Target, an SMc04008-like domain-containing protein from Alphaproteobacteria: MTPEIDDKTAAAAFRRLIKHLQHRTDAQNVDLMGLAGFCRNCLGDWVSEASSGTLDREAARHAVYGMPYAEFKARYQQPATAEQLARMDASVAKNRHREELLDEALDESFPASDPPSMTEPGSKD
Starting binder, a nanobody: QVQLQESGGGLVQAGGSLRLSCAASGNISSFAGVGWYRQAPGKERELVASIRSSGSTKYADSVKGRFTISRDNAKNTVYLQMNSLKPEDTAVYYCAAADYNGYYNLEDPDEDDTYWGQGTQVTVSS

Predicted complex (target, then binder):
């Protein structure tokens, strides 16, 4: 059984996470995306979504970055190399593939009137 | 700053072809992809085709098999070859380049991370 993390503990851990990322201004979003498939902007979007839109995108980003987003970009964003962009492209493709598989699984779980029509298995070996 | 200049629009008969160009200048080293969008009068802007820095492409269903997006890195230019044009392809076509921070959602581009050209009119007569 997976231990449960209550809301207060999750919130404290999340605040520590964003403070850590705010301190690590050397960690470029292109590298975070390439490695783990999310970056600071993804966290901002998740914060805005969790607030049911009470925090708009800019306010959520400000909270995640610890400053206005445009300021963080101007101060710390570096140009990306072709390799960094390629790794990010591959990482984003993995995210989209997983989402497509999830959508297909949800479609298969929608009640159908009947299971797929039973026919003999296709040709055998 | 990044500037994008579209060209190649015009008037063409149905069944004809056009090639749109999107030339980029300025600091483009942070860009992860380019999309072609179109907006017909009274309609919302829609993504037509995109190409990522890796060369990976994506197309709207309505243009698959007829349009081809490609890139010439030496000229910092992205092309949209439009074949078998139909009157419903009539629109203003825009190119947009996405910073790697806005890259993950080209279908709902973030204005802070996306740079737009001025647009070029394509009119397909029946």
């Amino acid at each position: 059984m997976t231990p449960e993390i209550d809301d207060k503990t999750a919130a404290a851990a999340f605040r520590r996470l964003i403070k850590h990322l705010q301190h690590r201004t050397d960690a470029q979003n292109v590298d975070l995306m390439g490695l783990a498939g999310f970056c600071r902007n993804c966290l901002g979007d998740w914060v805005s979504e969790a607030s049911s839109g009470t925090l708009d995108r800019e306010a959520a980003r400000h909270a995640v970055y610890g400053m206005p987003y445009a300021e963080f970009k101007a101060r710390y964003q570096q140009p990306a190399t072709a390799e960094q962009l390629a790794r990010m492209d591959a990482s984003v493709a993995k995210n989209r593939h997983r989402e497509e598989l999830l959508d297909e699984a949800l479609d298969e779980s929608f009640p159908a009137s009947d299971p797929p029509s039973m026919t003999e298995p296709g040709s055998k070996d | 700053q990044v500037q994008l200049q579209e060209s190649g629009g015009g008037l063409v008969q149905a069944g004809g072809s056009l090639r749109l160009s999107c030339a980029a200048s300025g600091n483009i080293s942070s860009f992860a992809g380019v999309g072609w969008y179109r907006q017909a009068p009274g309609k919302e802007r829609e993504l037509v085709a995109s190409i990522r820095s890796s060369g990976s492409t994506k197309y709207a269903d309505s243009v698959k098999g007829r349009f081809t997006i490609s890139r010439d890195n030496a000229k910092n230019t992205v092309y949209l070859q439009m074949n078998s044009l139909k009157p419903e392809d009539t629109a203003v076509y825009y190119c947009a380049a996405a910073d790697y921070n806005g890259y993950y959602n080209l279908e709902d581009p973030d204005e802070d991370d996306t740079y737009w050209g001025q647009g070029t009119q394509v009119t397909v007569s029946s």

Residues are numbered sequentially along each chain as shown. Both the structures and the verdicts below are a prediction model's output, and no experiment has tested them.

The site on the target was formed mostly by helices, with some loop residues at its edges. Its middle was greasy, with Val30, Met33, Leu85 and Met88 on helices and Ala80 on a loop. Around this lay charged and polar groups: the basic Arg57, Arg61 and Lys73, the acidic Asp89, and Asn29, Asn41, Tyr69 and Gln77.

In the starting binder, the third loop (CDR3) did most of the work. Its Tyr100 lay against the greasy patch and hydrogen-bonded to target Gln28 and to the backbone of Gln78. Tyr103 covered target Met88, Asp89 and Val92, and Tyr104 hydrogen-bonded to target Asp45. Acidic side chains faced the basic ones: Asp99 paired with target Lys73, Asp110 with Arg57 and Arg61, Asp112 with Arg61, and Asp113 with Arg61 and Lys73. From CDR2, Ser53 and Ser54 hydrogen-bonded to target Asp89. This binder was the first lead, and each mutant was compared with the lead of its moment.

The first mutant carried three substitutions: alanine in place of Ser30, isoleucine in place of Tyr100 and lysine in place of Tyr103. Together they were predicted to destabilize the complex, and the current lead stayed. Ile100 still lay against target Val30, Ala80 and Leu85 but lost both hydrogen bonds, probably because its side chain has no polar group. Lys103 gave up the contacts with Met88, Asp89 and Val92 and only grazed Asp45. Ala30, at the edge in CDR1, changed little.

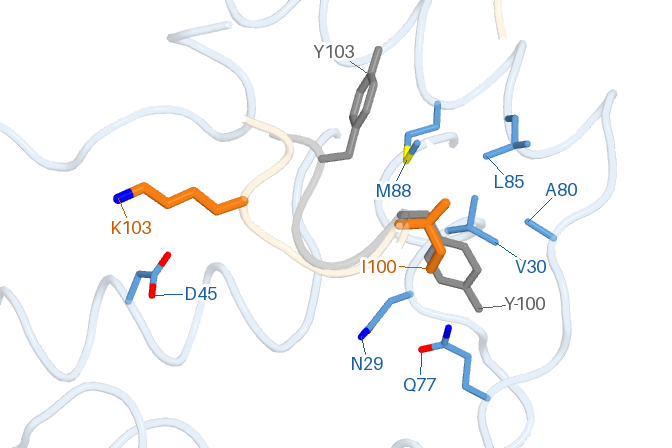
Isoleucine in place of Tyr100 and lysine in place of Tyr103, with new side chains in orange, old ones in gray and target residues Val30, Leu85, Met88 and their neighbors in blue. Throughout, dashed lines are the polar contacts of just the one model drawn; a bond that most other predictions lack is treated as absent in the text.

The next mutant had one substitution, glutamate in place of Asp99 in CDR3. It was computed to be about as favorable as the current lead, which was kept. Glu99 held the salt bridge to target Lys73, as might be expected when the charge is unchanged. The binder shifted a little: Arg52 gained a salt bridge with target Asp89, while Tyr103 no longer reached Val92.

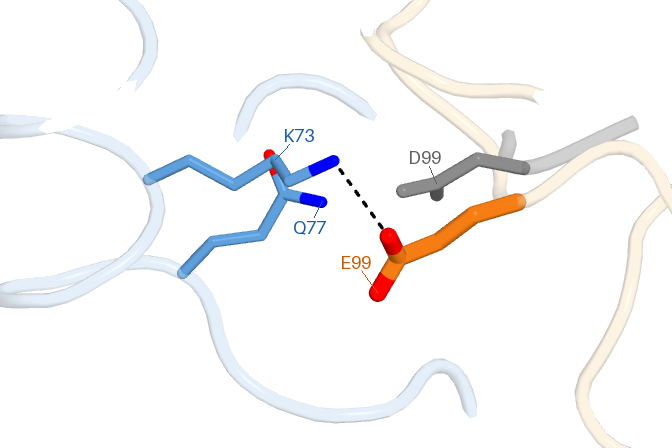
Glutamate in place of Asp99, near target residues Lys73 and Gln77.

Another mutant combined arginine in place of Ser29, tyrosine in place of Arg52 and asparagine in place of Asp113. By the model it was less likely to bind, so the current lead remained. Asn113 kept its hydrogen bond to target Tyr69 and formed one to Lys73, but being neutral it could no longer make salt bridges with Arg61 and Lys73, a likely part of the loss. Tyr52 found no steady partner, and Arg29 only skimmed Ala82 and Leu85. The three effects cannot be separated.

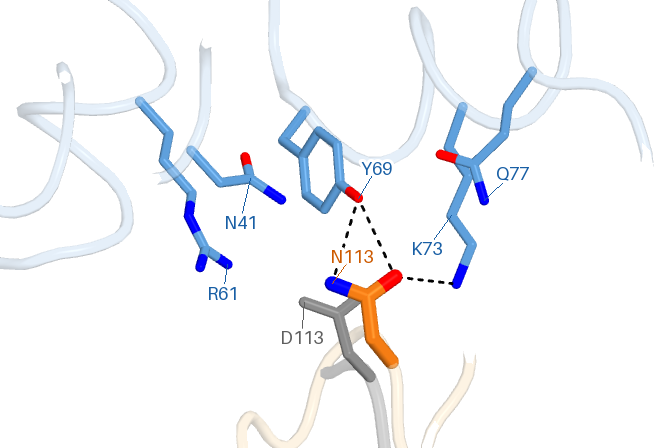
Asparagine in place of Asp113, near target residues Arg61, Tyr69 and Lys73.

Histidine in place of Ser29, in CDR1, was tested alone. The model saw essentially no difference in predicted stability, and the current lead was unchanged. Both side chains made only a glancing contact with target Leu85, which fits the flat result.

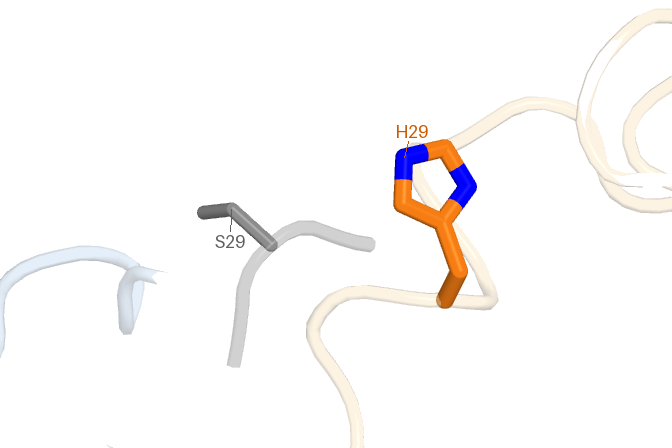
Histidine in place of Ser29, with the old binder laid onto the new pose and no target residue close enough to be drawn.

A further single mutant had valine in place of Asp110, the CDR3 residue paired with target Arg57 and Arg61. It was computed to be unfavorable, and the current lead stayed. The model gave no trustworthy placement for this mutant, so its new contacts cannot be read. The probable reason is lost charge: valine cannot form a salt bridge with either arginine.

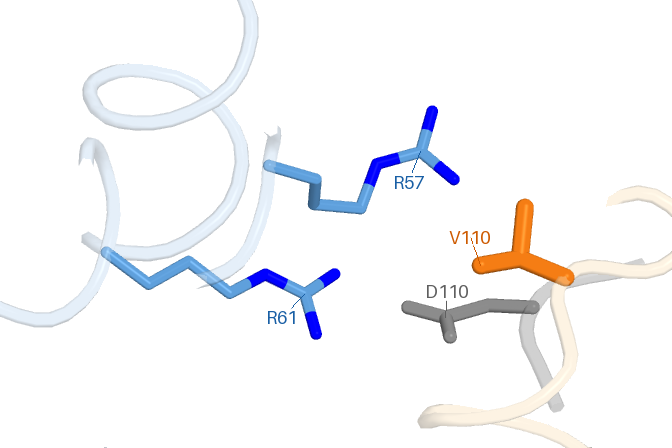
Valine in place of Asp110, near target residues Arg57 and Arg61.

Three substitutions came next: glycine in place of Ser30, leucine in place of Phe31 and leucine in place of Asp99. This mutant was predicted to be less stable in complex than the current lead, which was retained. Ser30 and Phe31 had made only marginal contacts, whereas Asp99 had held target Lys73, a salt bridge leucine cannot make. That loss may have mattered, but the placement was unreliable and the substitutions were not separated.

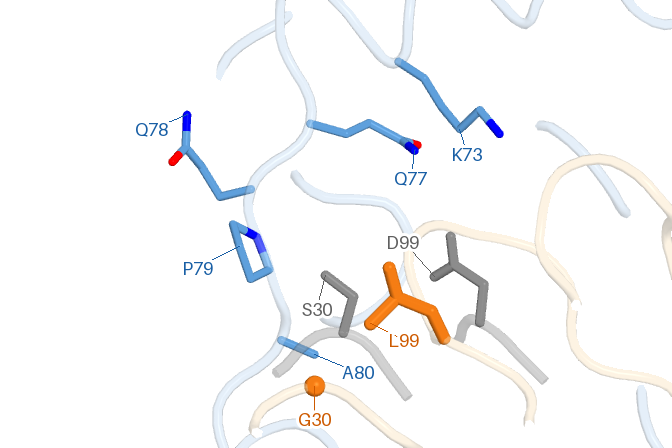
Glycine in place of Ser30 and leucine in place of Asp99, near target residues Lys73, Gln77, Pro79 and Ala80.

In the following mutant, arginine replaced Ser29, asparagine replaced Tyr103 and valine replaced Thr114. The combination was predicted to destabilize the complex strongly, and the current lead stood. Thr114 had no steady contact with the target and Ser29 a slight one, while Tyr103 had covered Met88, Asp89 and Val92. Asparagine is smaller and not aromatic, so it probably covered that surface poorly, though no reliable pose was available to show it.

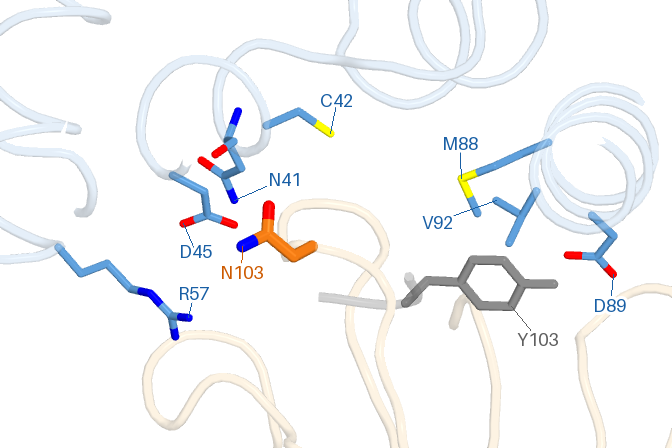
Asparagine in place of Tyr103, laid onto the earlier design's pose, near target residues Met88, Asp89 and Val92.

Glutamate in place of Phe31, leucine in place of Asp99 and histidine in place of Tyr100 were then combined. The model rated this mutant less likely to bind, and the current lead was kept. Leu99 lost the salt bridge to target Lys73. His100 merely brushed Val30, Gln77 and Leu85, where tyrosine had made broad contact and two hydrogen bonds; the smaller, more polar ring probably suited this greasy patch less well. The binder also shifted, and Lys58 gained a hydrogen bond to the backbone of target Asp125.

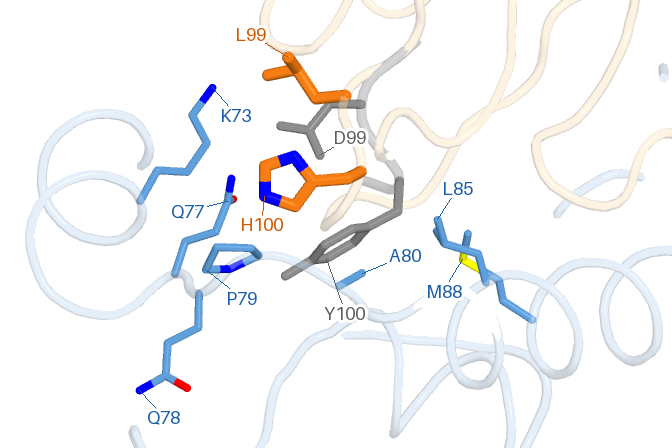
Histidine in place of Tyr100 and leucine in place of Asp99, near target residues Lys73, Gln77, Leu85 and Met88.

Serine in place of Lys58, in CDR2, was a single substitution. Its computed favorability was about equal to that of the current lead, which did not change. Neither side chain had a steady contact with the target, so there was little to gain or lose.

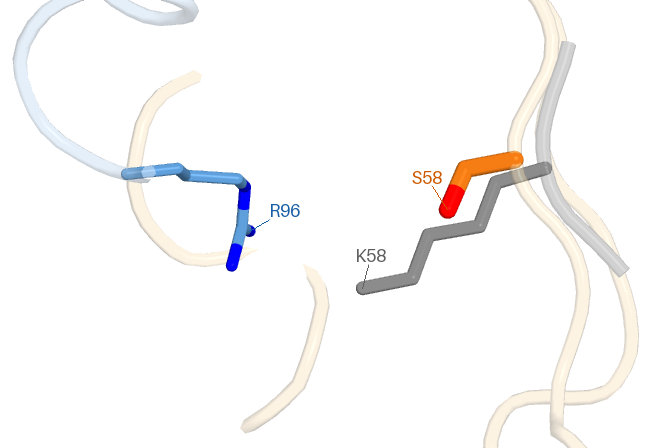
Serine in place of Lys58, with target residue Arg96 drawn.

The next mutant joined asparagine in place of Ser30, histidine in place of Tyr103 and glycine in place of Tyr104. It was predicted to stabilize the complex by a large margin and became the current lead, carrying all three substitutions forward. His103 left Met88, Asp89 and Val92 and settled against target Met33 and Cys39, a greasy spot that may suit its aromatic ring. Gly104 gave up the hydrogen bond to Asp45 and just touched Met88. Elsewhere, Arg52 gained a salt bridge with target Asp89, and Asp108 one with Lys124. No single substitution can claim the credit.

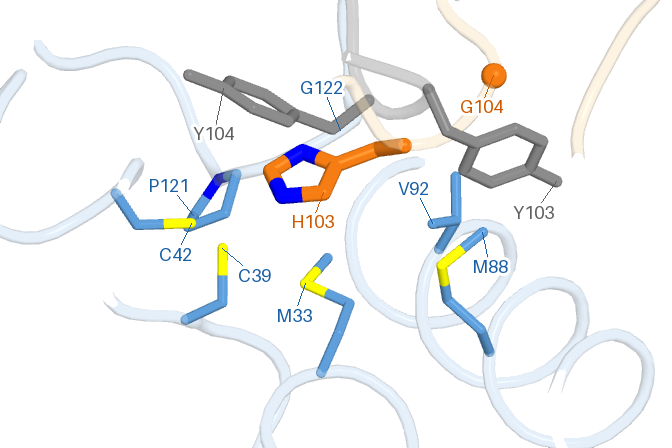
Histidine in place of Tyr103 and glycine in place of Tyr104, near target residues Met33, Cys39 and Met88.

On this new background, aspartate replaced Asn101 in CDR3. The mutant was predicted to be neither clearly more nor clearly less stable, and the current lead was retained. Asp101 kept the hydrogen bonds to target Asn29 and Gln77 and added one to Tyr69, while the salt bridge between Asp108 and target Lys124 disappeared. These changes may have offset one another.

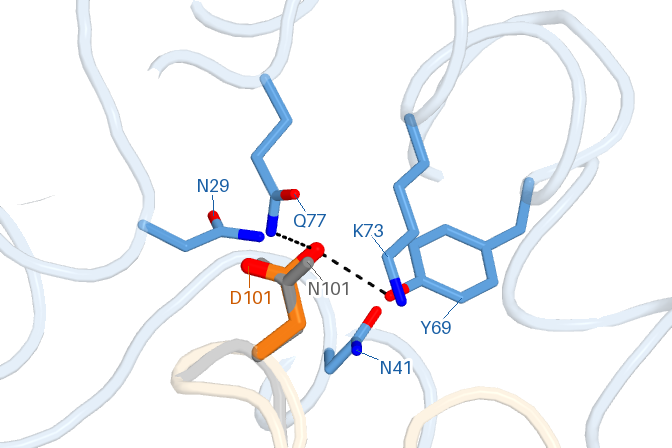
Aspartate in place of Asn101, near target residues Asn29, Asn41, Tyr69 and Gln77.

Another triple mutant had histidine in place of Arg52, asparagine in place of Asp110 and leucine in place of Asp113. It was computed to be far less favorable, leaving the current lead in place. All three original residues had made salt bridges: Arg52 with target Asp89, Asp110 with Arg57 and Arg61, and Asp113 with Lys73. Weakening or removing these charges together is a likely cause, but no dependable pose showed what replaced them.

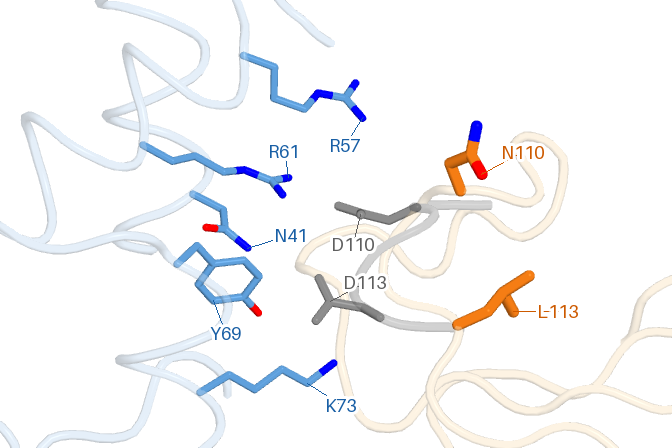
Leucine in place of Asp113 and asparagine in place of Asp110, near target residues Arg57, Arg61, Tyr69 and Lys73.

Methionine in place of Asp110 was tested alone. By the model this mutant was less likely to bind, and the current lead stayed. Met110 only grazed target Asp45, Arg57 and Arg61. As with valine here, an uncharged side chain could not replace the salt bridges, which probably explains the drop.

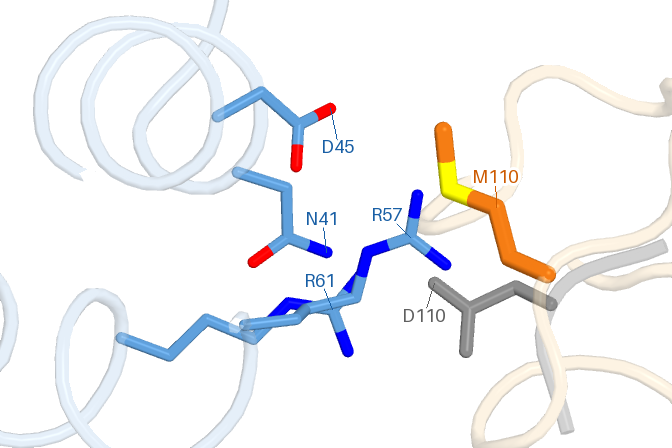
Methionine in place of Asp110, near target residues Asp45, Arg57 and Arg61.

Leucine in place of Phe31, in CDR1, was also a single substitution. It was predicted to stabilize the complex and became part of the current lead. The direct contact hardly explains this, since both side chains only skimmed target Leu85. Nearby, Asn30 gained a hydrogen bond to the backbone of Ala80, and Arg52 now lay against Asp89.

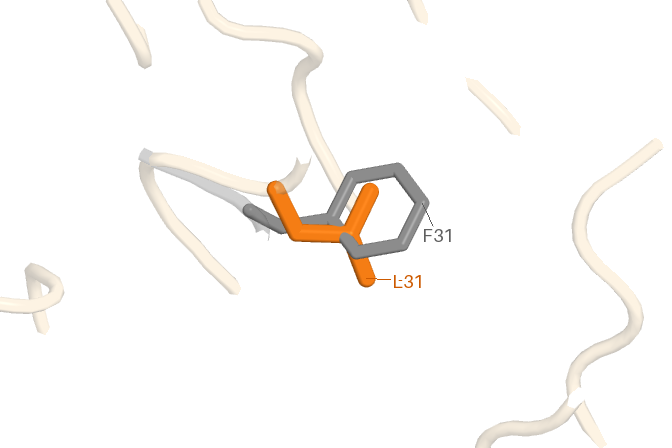
Leucine in place of Phe31, with no target residue close enough to be drawn.

The mutant that followed had glutamate in place of Ser29, isoleucine in place of Leu31 and serine in place of Asp113. It was predicted to be much less stable in complex, and the current lead was kept. Ser113 only brushed target Asn41 and Tyr69, and the salt bridge to Lys73 was gone; losing that charge probably hurt. Glu29 rested on Pro79, and Ile31 made the same slight contact as leucine. The shares of the three remain unknown.

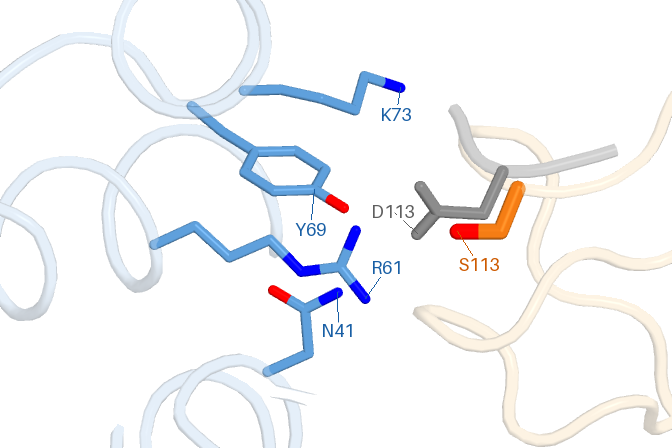
Serine in place of Asp113, near target residues Asn41, Arg61, Tyr69 and Lys73.

Methionine in place of Ser53, threonine in place of Asn101 and glutamine in place of Asp110 came together next. The model judged this mutant far less likely to bind, so the current lead held. Ser53 had hydrogen-bonded to target Asp89, Asn101 to Asn29 and Gln77, and Asp110 had bridged the two arginines. Glutamine is polar but neutral, so losing the charge at 110 is one plausible contributor. Without a reliable pose, the rest stays open.

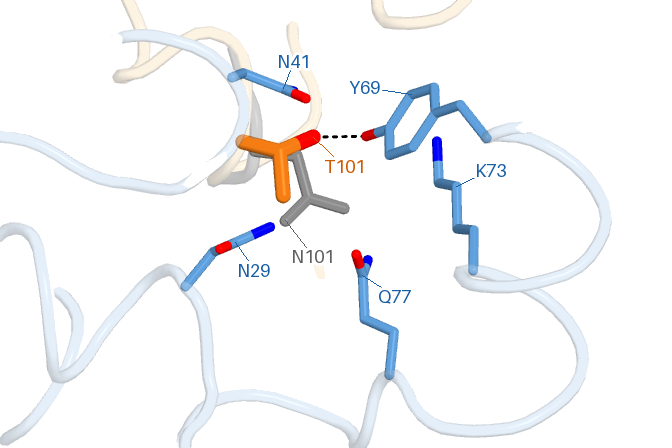
Threonine in place of Asn101, near target residues Asn29, Asn41, Tyr69 and Gln77.

A mutant with asparagine in place of Ser29, tryptophan in place of Arg52 and glutamate in place of Asp99 was predicted to destabilize the complex severely. The current lead was unchanged. Arg52 had formed salt bridges with target Asp89 and Asp125; Trp52, which has no charge to offer them, lay against Lys124 instead, a likely reason for the loss. Glu99 paired with Lys73, and Asn29 sat against Pro79.

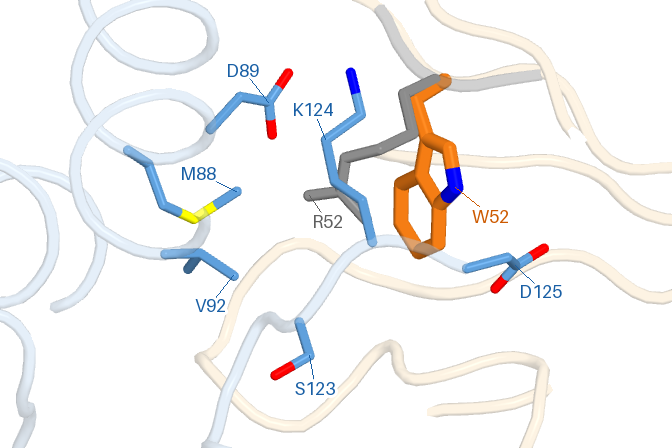
Tryptophan in place of Arg52, near target residues Asp89, Lys124 and Asp125.

Asparagine in place of Ser29 appeared again, now with leucine in place of Val34 and asparagine in place of Lys58. This mutant was computed to be more favorable and became the current lead with all three substitutions. Asn29 lay against target Pro79, and its backbone hydrogen-bonded to the backbone of Ala80. Leu34, like the valine before it, touched nothing on the target. Lys58 had hydrogen-bonded to the backbone of Asp125 but also sat near Arg96; removing that like charge may have helped. The gain belongs to the set.

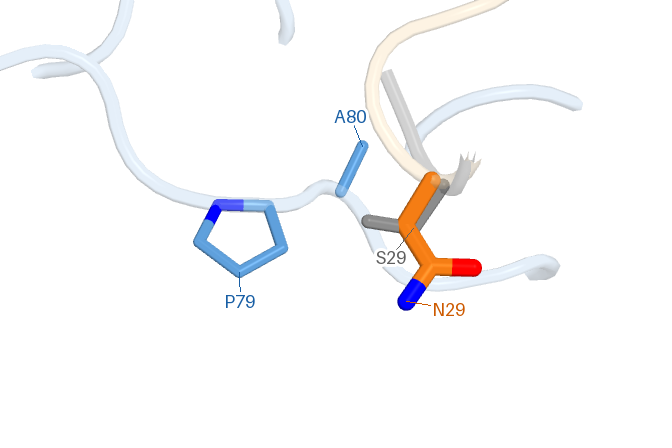
Asparagine in place of Ser29, near target residues Pro79 and Ala80.

That last mutant was the best design overall, predicted to be far more stable in complex than the starting binder. It differed at seven positions: Asn29, Asn30, Leu31, Leu34, Asn58, His103 and Gly104.

Final binder: QVQLQESGGGLVQAGGSLRLSCAASGNINNLAGLGWYRQAPGKERELVASIRSSGSTNYADSVKGRFTISRDNAKNTVYLQMNSLKPEDTAVYYCAAADYNGHGNLEDPDEDDTYWGQGTQVTVSS

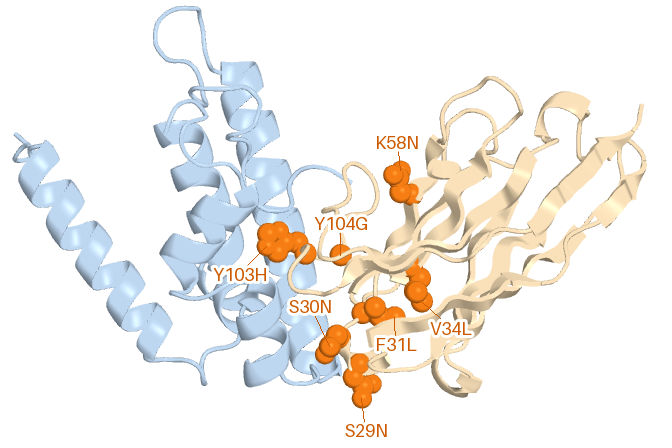
The whole final complex, with the target in pale blue, the binder in pale orange and the side chains that differ from the start as orange spheres.

What the predictions favor, above all, is negative charge facing the target's basic side chains. The clearest case is position 110, where aspartate met Arg57 and Arg61: valine and methionine each did worse alone, and asparagine and glutamine appeared only in mutants that fell far behind. Aspartate at 113, near Tyr69 and Lys73, looks similarly valuable, since asparagine, leucine and serine all came in losing combinations, though none was tested alone. At 99 either acid served, while leucine appeared only in losing sets.

Position 52 appears to want a positive charge for target Asp89 and Asp125. Tyrosine, histidine and tryptophan there all accompanied losses, again never alone. Beside it, Ser53 and Ser54 hydrogen-bonded to Asp89; methionine at 53 was seen only in a losing set, and Ser54 was never varied.

The greasy patch around Val30, Ala80, Leu85 and Met88 seems to call for a large aromatic side chain that can also hydrogen-bond, as Tyr100 does. Isoleucine and histidine there came with losses. At 103, histidine against Met33 and Cys39 belonged to a strongly favored set, whereas lysine and asparagine belonged to losing ones. At 101, asparagine and aspartate were equivalent, so a small polar side chain suits Asn29.

The CDR1 edge was more tolerant. Leucine at 31 was favored on its own, and histidine at 29 was neutral. Asparagine at 29 appeared in both a losing and a winning set, so its own value is unsettled. Position 58 needs no lysine: serine was neutral there, and asparagine was part of a gain. The main things to avoid are neutral side chains at 110 and, with less certainty, the loss of charge at 52, 99 or 113.